The target is an RCK C-terminal domain-containing protein from Pedobacter, possibly a single domain of it.

Target sequence: MEKQLAKYGVPAEGIVTKLYIQRNRNSQTPYAIFTYKLNNKIWMQEVINTNSSLQVGDTLMLLCAKTDPEIFKIE

Starting nanobody (VHH), numbered sequentially along the chain: QVQLVESGGGLVQPGGSLRLSCAASGFTISSYTMGWYRQAPGKQRELVARFFRFGEGFYADSVKGRFTISGDNAKNTVYLQMNSLKPEDTAVYYCNAREIAAFGSAGNKHYWGQGTQVTVSS

Here is the predicted structure of the unmutated complex.
């Protein structure tokens, strides 16, 4: 993972499209879904929305492996 | 220890259906982004489907409308329902579990199963 990002990493802009709260018996976990364009395709990922700081429409700075855009890091 | 075990592969005629299962141990599937990849001989491994919470799925264009990913938290198992199978779907199918990224965290850790063969042939 980190080797591919170090070697093939390119910047990408993620856009938050959806927010979720997953409820379990004793906890709630906020998630955000975001999309980015790379290699002429649109990719979708999820991230833990710590402290509920992300909103729909927010942008994320990403580093993505050009060889496999499923490999990413939020900067 | 994290472990993923795929099952349900086999030989099927074109137009047929198969249901793949991925039993997880060592972690709870509700805490990971689960997915299916496939690799045909001589080709790169490709994403088939990614499972997001509450029934949301992300699919490769080549399988959209034919394949459905789902999860059963009680059984700690993820499924891939494959309908209207084509010879082009012939591949080894791999279950994948990816740790969900946290805001500001570096890198995602992946876990892989051993794979199950799906062959679509007359």
């Amino acid at each position: 993972m980190e080797k591919q990002l170090a070697k093939y990493g390119v910047p990408a802009e993620g856009i938050v499209t959806k927010l979720y709260i997953q409820r379990n018996r004793n906890s709630q976990t906020p998630y955000a879904i975001f999309t980015y364009k790379l290699n002429n395709k649109i990719w979708m990922q999820e991230v833990i929305n710590t402290n509920s700081s992300l909103q729909v429409g927010d942008t994320l700075m990403l580093l993505c492996a050009k060889t496999d855009p499923e490999i990413f890091k939020i900067e | 220890q994290v472990q993923l075990v795929e099952s349900g592969g086999g030989l099927v005629q074109p137009g047929g259906s198969l249901r793949l299962s991925c039993a997880a141990s060592g972690f709870t599937i509700s805490s990971y982004t689960m997915g299916w990849y496939r690799q045909a001989p001589g080709k790169q491994r490709e994403l088939v489907a990614r499972f997001f919470r509450f029934g949301e799925g992300f699919y490769a264009d080549s399988v959209k409308g034919r394949f459905t990913i789902s999860g059963d938290n009680a059984k700690n198992t993820v499924y891939l329902q494959m309908n209207s199978l084509k010879p082009e779907d012939t591949a080894v199918y791999y279950c994948n579990a990816r740790e969900i990224a946290a805001f500001g965290s570096a890198g995602n850790k992946h876990y892989w199963g051993q794979g199950t063969q799906v062959t679509v042939s007359s």

All structures and effects on binding described here come from a computer model, and none has been measured.

What does A101P, in the binder's CDR3, do to the starting design?

Prediction: The modelled interface improves. Like alanine, proline forms a backbone hydrogen bond with target I48 and lies against target F72. Since the contacts are unchanged, the gain may come from proline's ring holding the loop in a shape that already fits. A101P is carried forward.

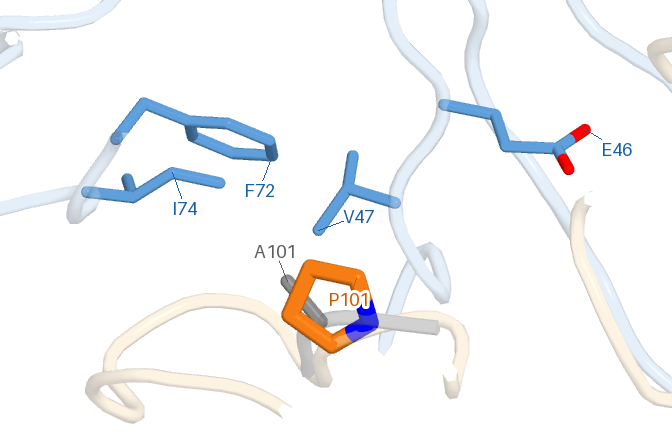
A101P near target E46, V47, F72 and I74, with the old side chain in gray, the new one in orange and target residues in blue. Each close-up shows one of several predicted models, with close polar atoms joined by dashes; only those that persist from model to model count as bonds in the text.

How does F58L, in CDR2, compare with the best design so far?

Prediction: It is expected to reduce affinity. Phenylalanine covers target I42, W43 and M44, whereas leucine only grazes target M44 and E70. Leucine is also hydrophobic, but it seems too small to span this patch as a flat ring does. F58 stays.

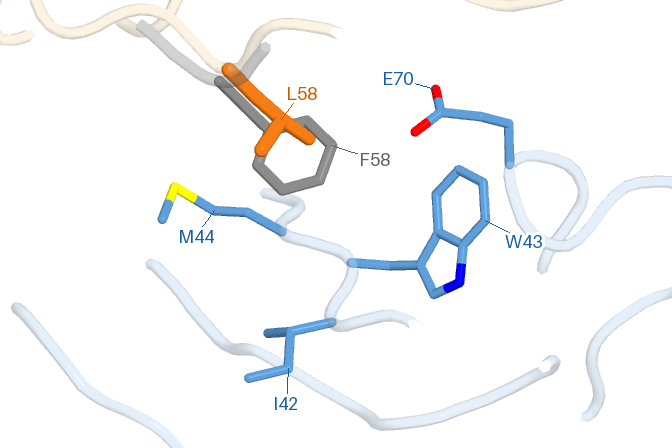
F58L with target I42, W43, M44 and E70.

What happens with P101Y+A106R, both in CDR3?

Prediction: The modelled interface deteriorates. Before the change, P101 sits against target I48 and F72, and A106 against target K73. The variant cannot be placed reliably, so its contacts are unknown. Tyrosine may crowd the proline's site, or arginine may be repelled by the target lysine, but the effects cannot be separated. Neither replacement is kept.

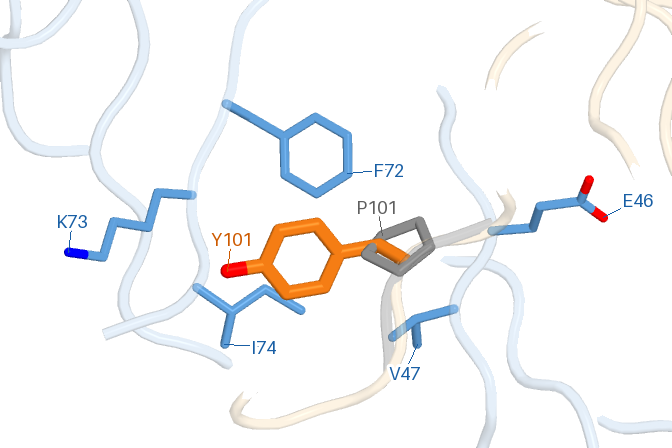
P101Y with target E46, V47, F72, K73 and I74.

What is the effect of T33Y in CDR1?

Prediction: A large drop in affinity is expected. Threonine nestles against target E46 and hydrogen-bonds to it, while with tyrosine the model finds no dependable binding arrangement. Tyrosine also has a hydroxyl, but at the far end of a bulky ring, which probably cannot fit so close to the glutamate. T33 stays.

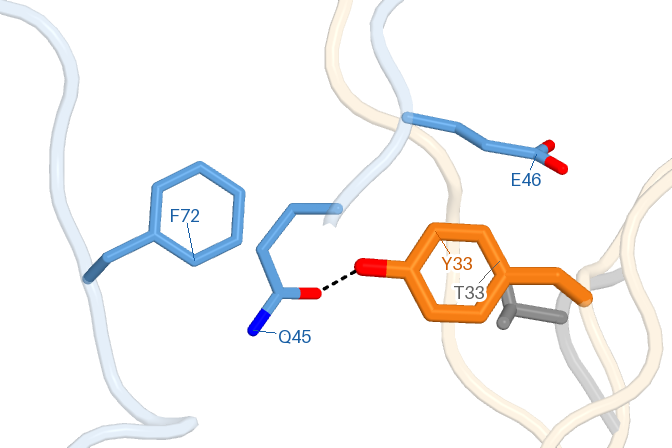
T33Y with target Q45, E46 and F72.

How does the binder respond to F52L in CDR2 together with G104R in CDR3?

Prediction: F52L+G104R is expected to reduce affinity. F52 lies along target M44, Q45 and E46, and leucine keeps the two outer residues but loses Q45. Arginine at 104 merely brushes target I74, as glycine does. Reduced coverage of the target strand is a plausible cause, though losing glycine's flexibility could also matter. Both replacements are dropped.

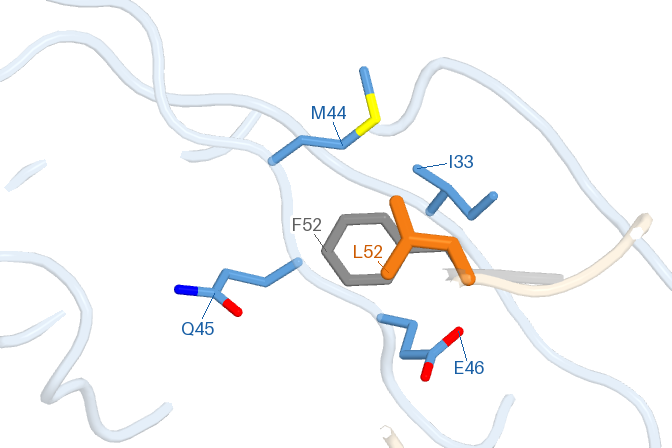
F52L with target I33, M44, Q45 and E46.

What follows from T33V+R98Y, in CDR1 and CDR3?

Prediction: The modelled interface deteriorates sharply. T33 hydrogen-bonds to target E46. R98 hydrogen-bonds to target Q45 and holds target E70 through both a salt bridge and a hydrogen bond to its backbone. The variant has no trustworthy placement to inspect. Valine lacks the hydroxyl and tyrosine the positive charge, so either could be responsible. T33 and R98 stay.

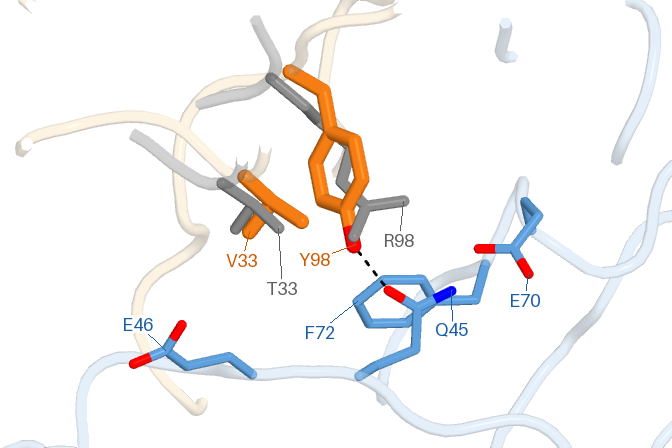
T33V+R98Y with target Q45, E46, E70 and F72.

What does F58D do in CDR2?

Prediction: Lower affinity is expected. Of the target I42, W43 and M44 patch, aspartate retains only M44. Binder Y37 gains contact with target E70 and binder F52 with target I33, but binder T33 and R53 no longer press against target E46. As with leucine, the missing ring probably matters, and a charge is a poor match for this largely nonpolar surface. F58 stays.

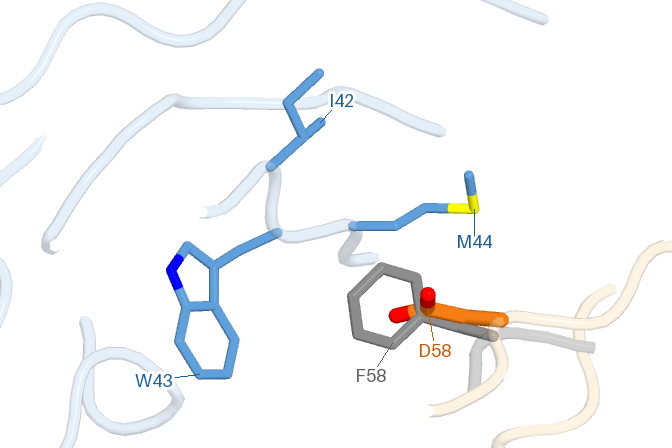
F58D with target I42, W43 and M44.

How does N108F, in CDR3, fare?

Prediction: The modelled interface is essentially unchanged. Asparagine only skims target M1, while phenylalanine settles against target F72. Pairing aromatic rings looks attractive, but an added contact need not bring a net gain, and the contacts do not show why this one brings none. N108F is not adopted.

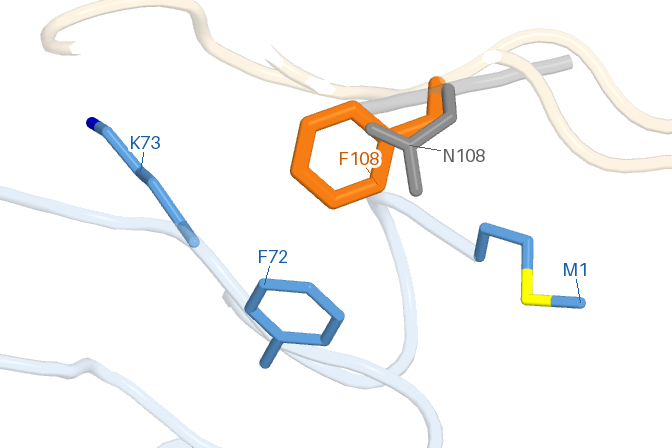
N108F with target M1, F72 and K73.

What comes of S30N in CDR1 combined with F58I in CDR2?

Prediction: With S30N+F58I, the modelled interface deteriorates. Serine hardly reaches target Q22, whereas asparagine meets it and hydrogen-bonds to target N24. Isoleucine, however, keeps only target M44 from the patch under F58. Binder Y37 also loses its hydrogen bond to target E70, and binder T33 and R53 each lose a contact with target E46. Given the other replacements at 58, ring loss is the likelier cause, although S30N is not tested alone. Neither is kept.

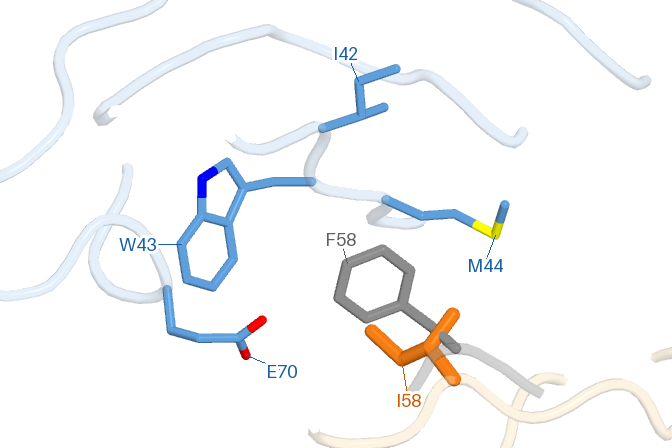
F58I with target I42, W43, M44 and E70.

What is the result of F103L in CDR3?

Prediction: It is expected to enhance affinity. Phenylalanine touches target L54, L60 and I74. Leucine keeps L54 and the backbone hydrogen bond with target I48, but trades L60 and I74 for target V47, N49 and T50. Binder A102 also comes to rest on target I48. The smaller side chain may let the loop lie closer along this strand. F103L joins A101P in the best design so far.

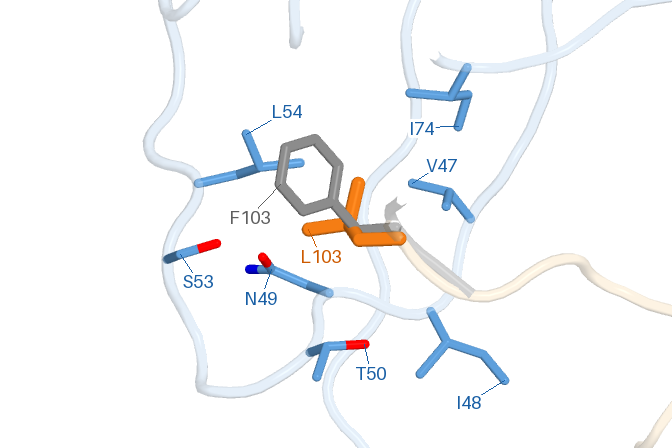
F103L with target V47, I48, N49, T50, S53, L54 and I74.

What does H110R, in CDR3, change?

Prediction: The modelled interface deteriorates. Histidine has no consistent partner here, while arginine touches target M1 and forms a salt bridge with target D68. Elsewhere, binder F54 gains target I33, but the backbone of binder R53 loses its hydrogen bond to target E46. A salt bridge at the edge may be worth less than that central bond, though the contacts do not settle the cause. H110R is dropped.

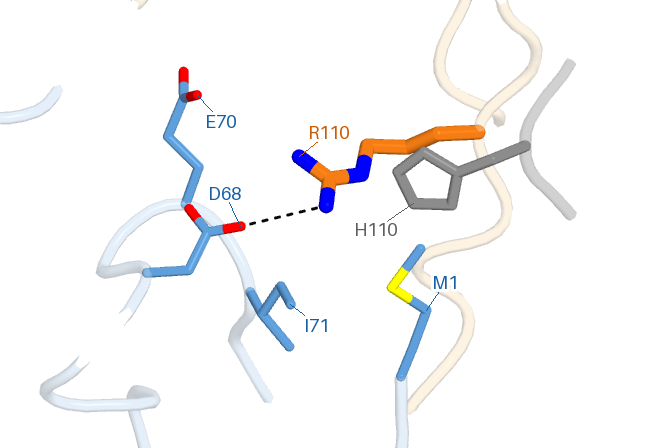
H110R with target M1, D68, E70 and I71.

How does R53P+I100V, spanning CDR2 and CDR3, perform?

Prediction: The pair is expected to reduce affinity. R53 lies against target Y20, Y31 and E46, and binds E46 through a salt bridge and a backbone hydrogen bond. Proline, which has no backbone NH to donate, keeps only Y20. Valine retains isoleucine's contacts with target Y31, E46 and V47 and adds I48. Binder T33 also eases away from target E46. The looser hold on that glutamate may explain the result, but valine could share the blame. Neither is kept.

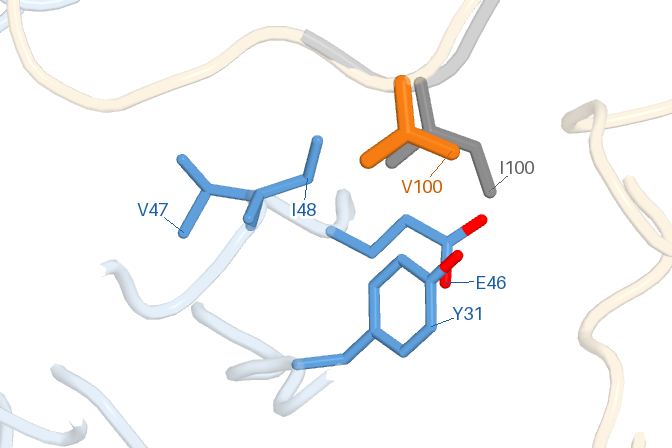
I100V with target Y31, E46, V47 and I48.

What happens when CDR2 receives F54E?

Prediction: Expected affinity stays about the same. Glutamate lies against target Y20 just as phenylalanine does, while binder H110 gains target M1 and binder L103 loses target T50. The ring appears dispensable in this design, perhaps because glutamate's carbon chain supplies enough contact. F54 stays.

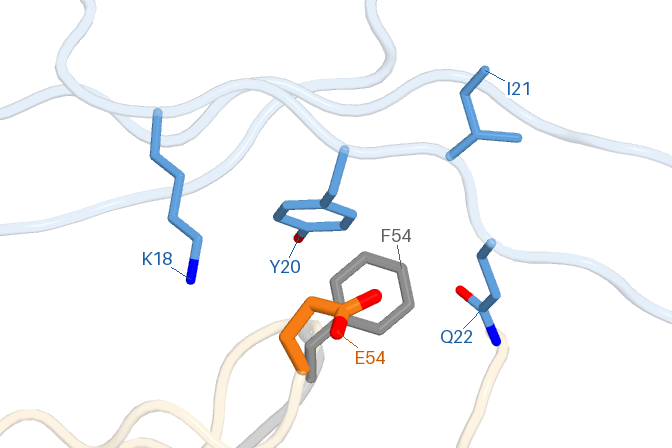
F54E with target K18, Y20, I21 and Q22.

What is the outcome of I100R in CDR3?

Prediction: The modelled interface deteriorates greatly. Isoleucine fits among target Y31, E46 and V47, and with arginine the model cannot settle on a credible complex. A nearby glutamate might seem to invite a positive charge, but this site probably needs a compact nonpolar side chain. I100 stays.

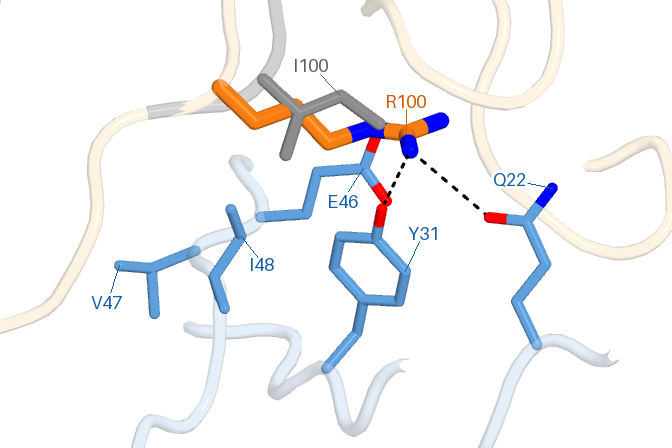
I100R with target Q22, Y31, E46, V47 and I48.

What do R53I in CDR2 and N108E in CDR3 do together?

Prediction: R53I+N108E is expected to enhance affinity. Isoleucine gives up arginine's salt bridge with target E46 but, unlike proline, preserves the backbone hydrogen bond to it. It also keeps contact with target Y20, Y31 and E46 and adds Q22. Position 108 goes from skimming target M1 to having no regular partner. Binder F54 gains target I33, while binder F58 loses target I42 and binder L103 loses target T50. A snug fit beside the target tyrosines may drive the gain, but neither replacement is isolated. Both are carried forward.

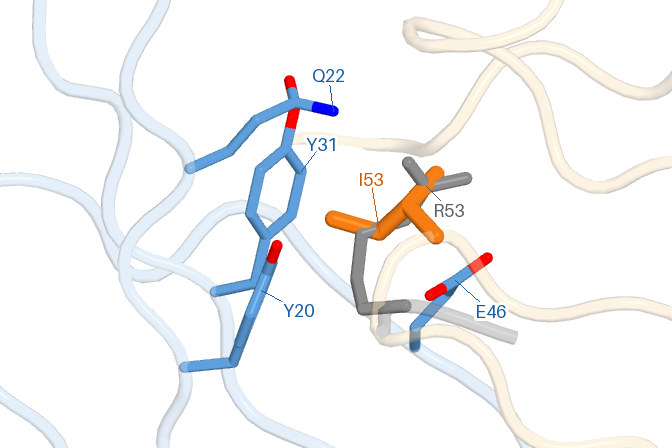
R53I with target Y20, Q22, Y31 and E46.

How does A106N+H110N, both in CDR3, compare with the best design so far?

Prediction: The modelled interface improves. Neither original residue has a lasting target contact in that design. N106 now lies against target K73 and hydrogen-bonds to the backbone of target I74, and N110 touches target M1, although binder S30 loses a backbone hydrogen bond to target Q22. Modest, neutral polar side chains may suit this edge, where both arginine-containing variants fare worse. The credit cannot be divided, and both replacements are carried forward.

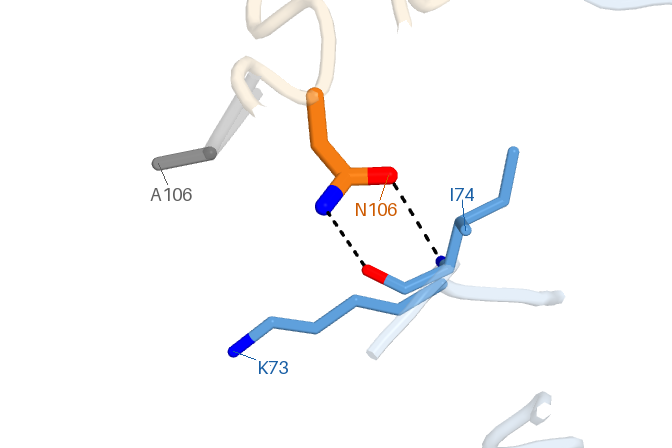
A106N with target K73 and I74.

What results from F54S+I100E, in CDR2 and CDR3?

Prediction: Affinity is expected to fall steeply. F54 now spans target K18, Y20 and I33, whereas serine keeps only Y20 and forms hydrogen bonds with target E46. Glutamate at 100 retains target Y31 and E46, loses V47 and brings its negative charge close to that of E46. Despite some gains elsewhere, binder T33 loses its hold on target E46 and binder I53 loses target Y20. Charge repulsion is a likely cause, though serine may contribute. Neither is kept.

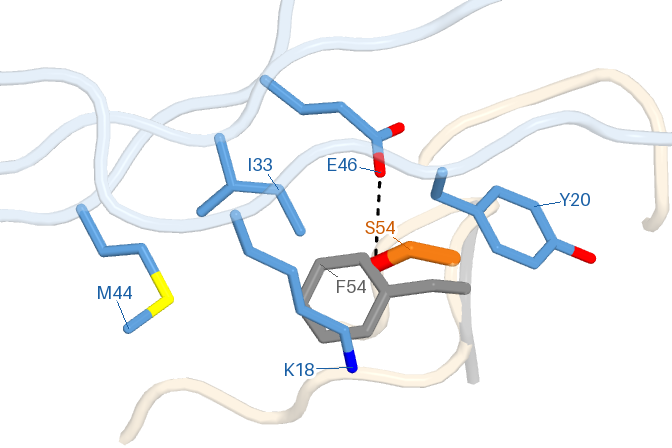
F54S with target K18, Y20, I33, M44 and E46.

What does T33I do in CDR1?

Prediction: The modelled interface deteriorates severely. Threonine's close contact and hydrogen bond with target E46 give way to a glancing touch. Binder N106 also loses its bond to the target I74 backbone, and new contacts from binder S30 and F54 do not compensate. Together with the tyrosine and valine variants, this suggests that the site needs both small size and a well-placed hydroxyl. T33 stays.

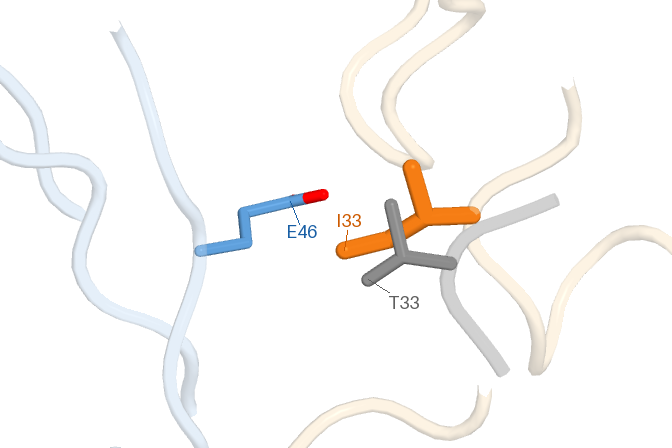
T33I with target E46.

How does F54L+I100V, in CDR2 and CDR3, turn out?

Prediction: These replacements are expected to reduce affinity. Leucine keeps target Y20 but loses K18 and I33. Valine again holds isoleucine's contacts and adds target I48, yet the hydrogen bonds from binder T33 to target E46 and from binder N106 to target I74 disappear. Both variants containing I100V fare worse, hinting that valine underfills the site, but it is never tested alone. Neither replacement is kept.

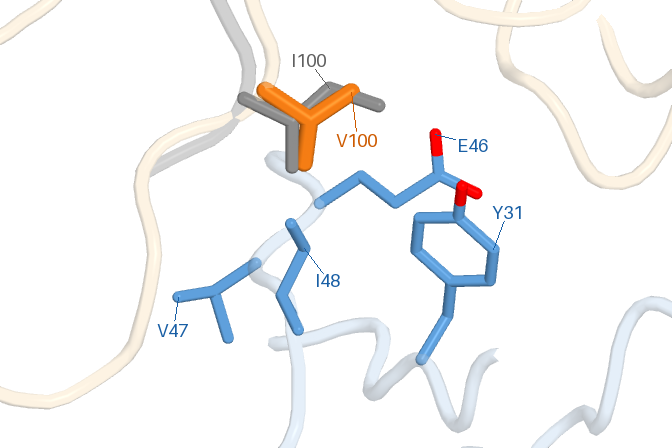
I100V with target Y31, E46, V47 and I48.

The best design overall carries R53I+A101P+F103L+A106N+N108E+H110N. Its modelled interface is far better than that of the starting design and is predicted with confidence.

Final sequence: QVQLVESGGGLVQPGGSLRLSCAASGFTISSYTMGWYRQAPGKQRELVARFFIFGEGFYADSVKGRFTISGDNAKNTVYLQMNSLKPEDTAVYYCNAREIPALGSNGEKNYWGQGTQVTVSS

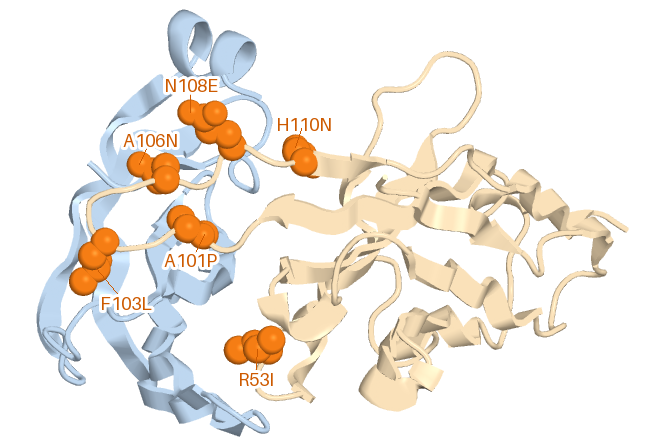
The whole final complex, with the target in pale blue, the binder in pale orange and side chains that differ from the start as orange spheres.

The predictions favor a binder that follows the target strand from W43 to I48 and holds E46 closely. That glutamate is best met by the small hydroxyl side chain of binder T33 and by a backbone hydrogen bond from binder position 53, where isoleucine can lie against target Y20 and Y31 with no salt bridge needed. Target E70 is held by binder Y37, R50 and R98, of which only R98 is varied, and never alone.

The nonpolar positions each favor a particular shape: an aromatic ring at binder 58 over target W43 and M44, probably another at 52, and isoleucine at 100 beside target Y31 and V47. Proline at 101 and leucine at 103 suit the stretch of CDR3 whose backbone bonds to target I48. At the edge, asparagines at binder 106 and 110 are favored as a pair, while 54 and 108 each tolerate a very different side chain.

The predictions argue against bulky or purely nonpolar residues at binder 33, charge at 100, loss of the ring at 58 and, less certainly, proline at 53. They also discourage adding peripheral contacts at the expense of the hydrogen bonds to target E46.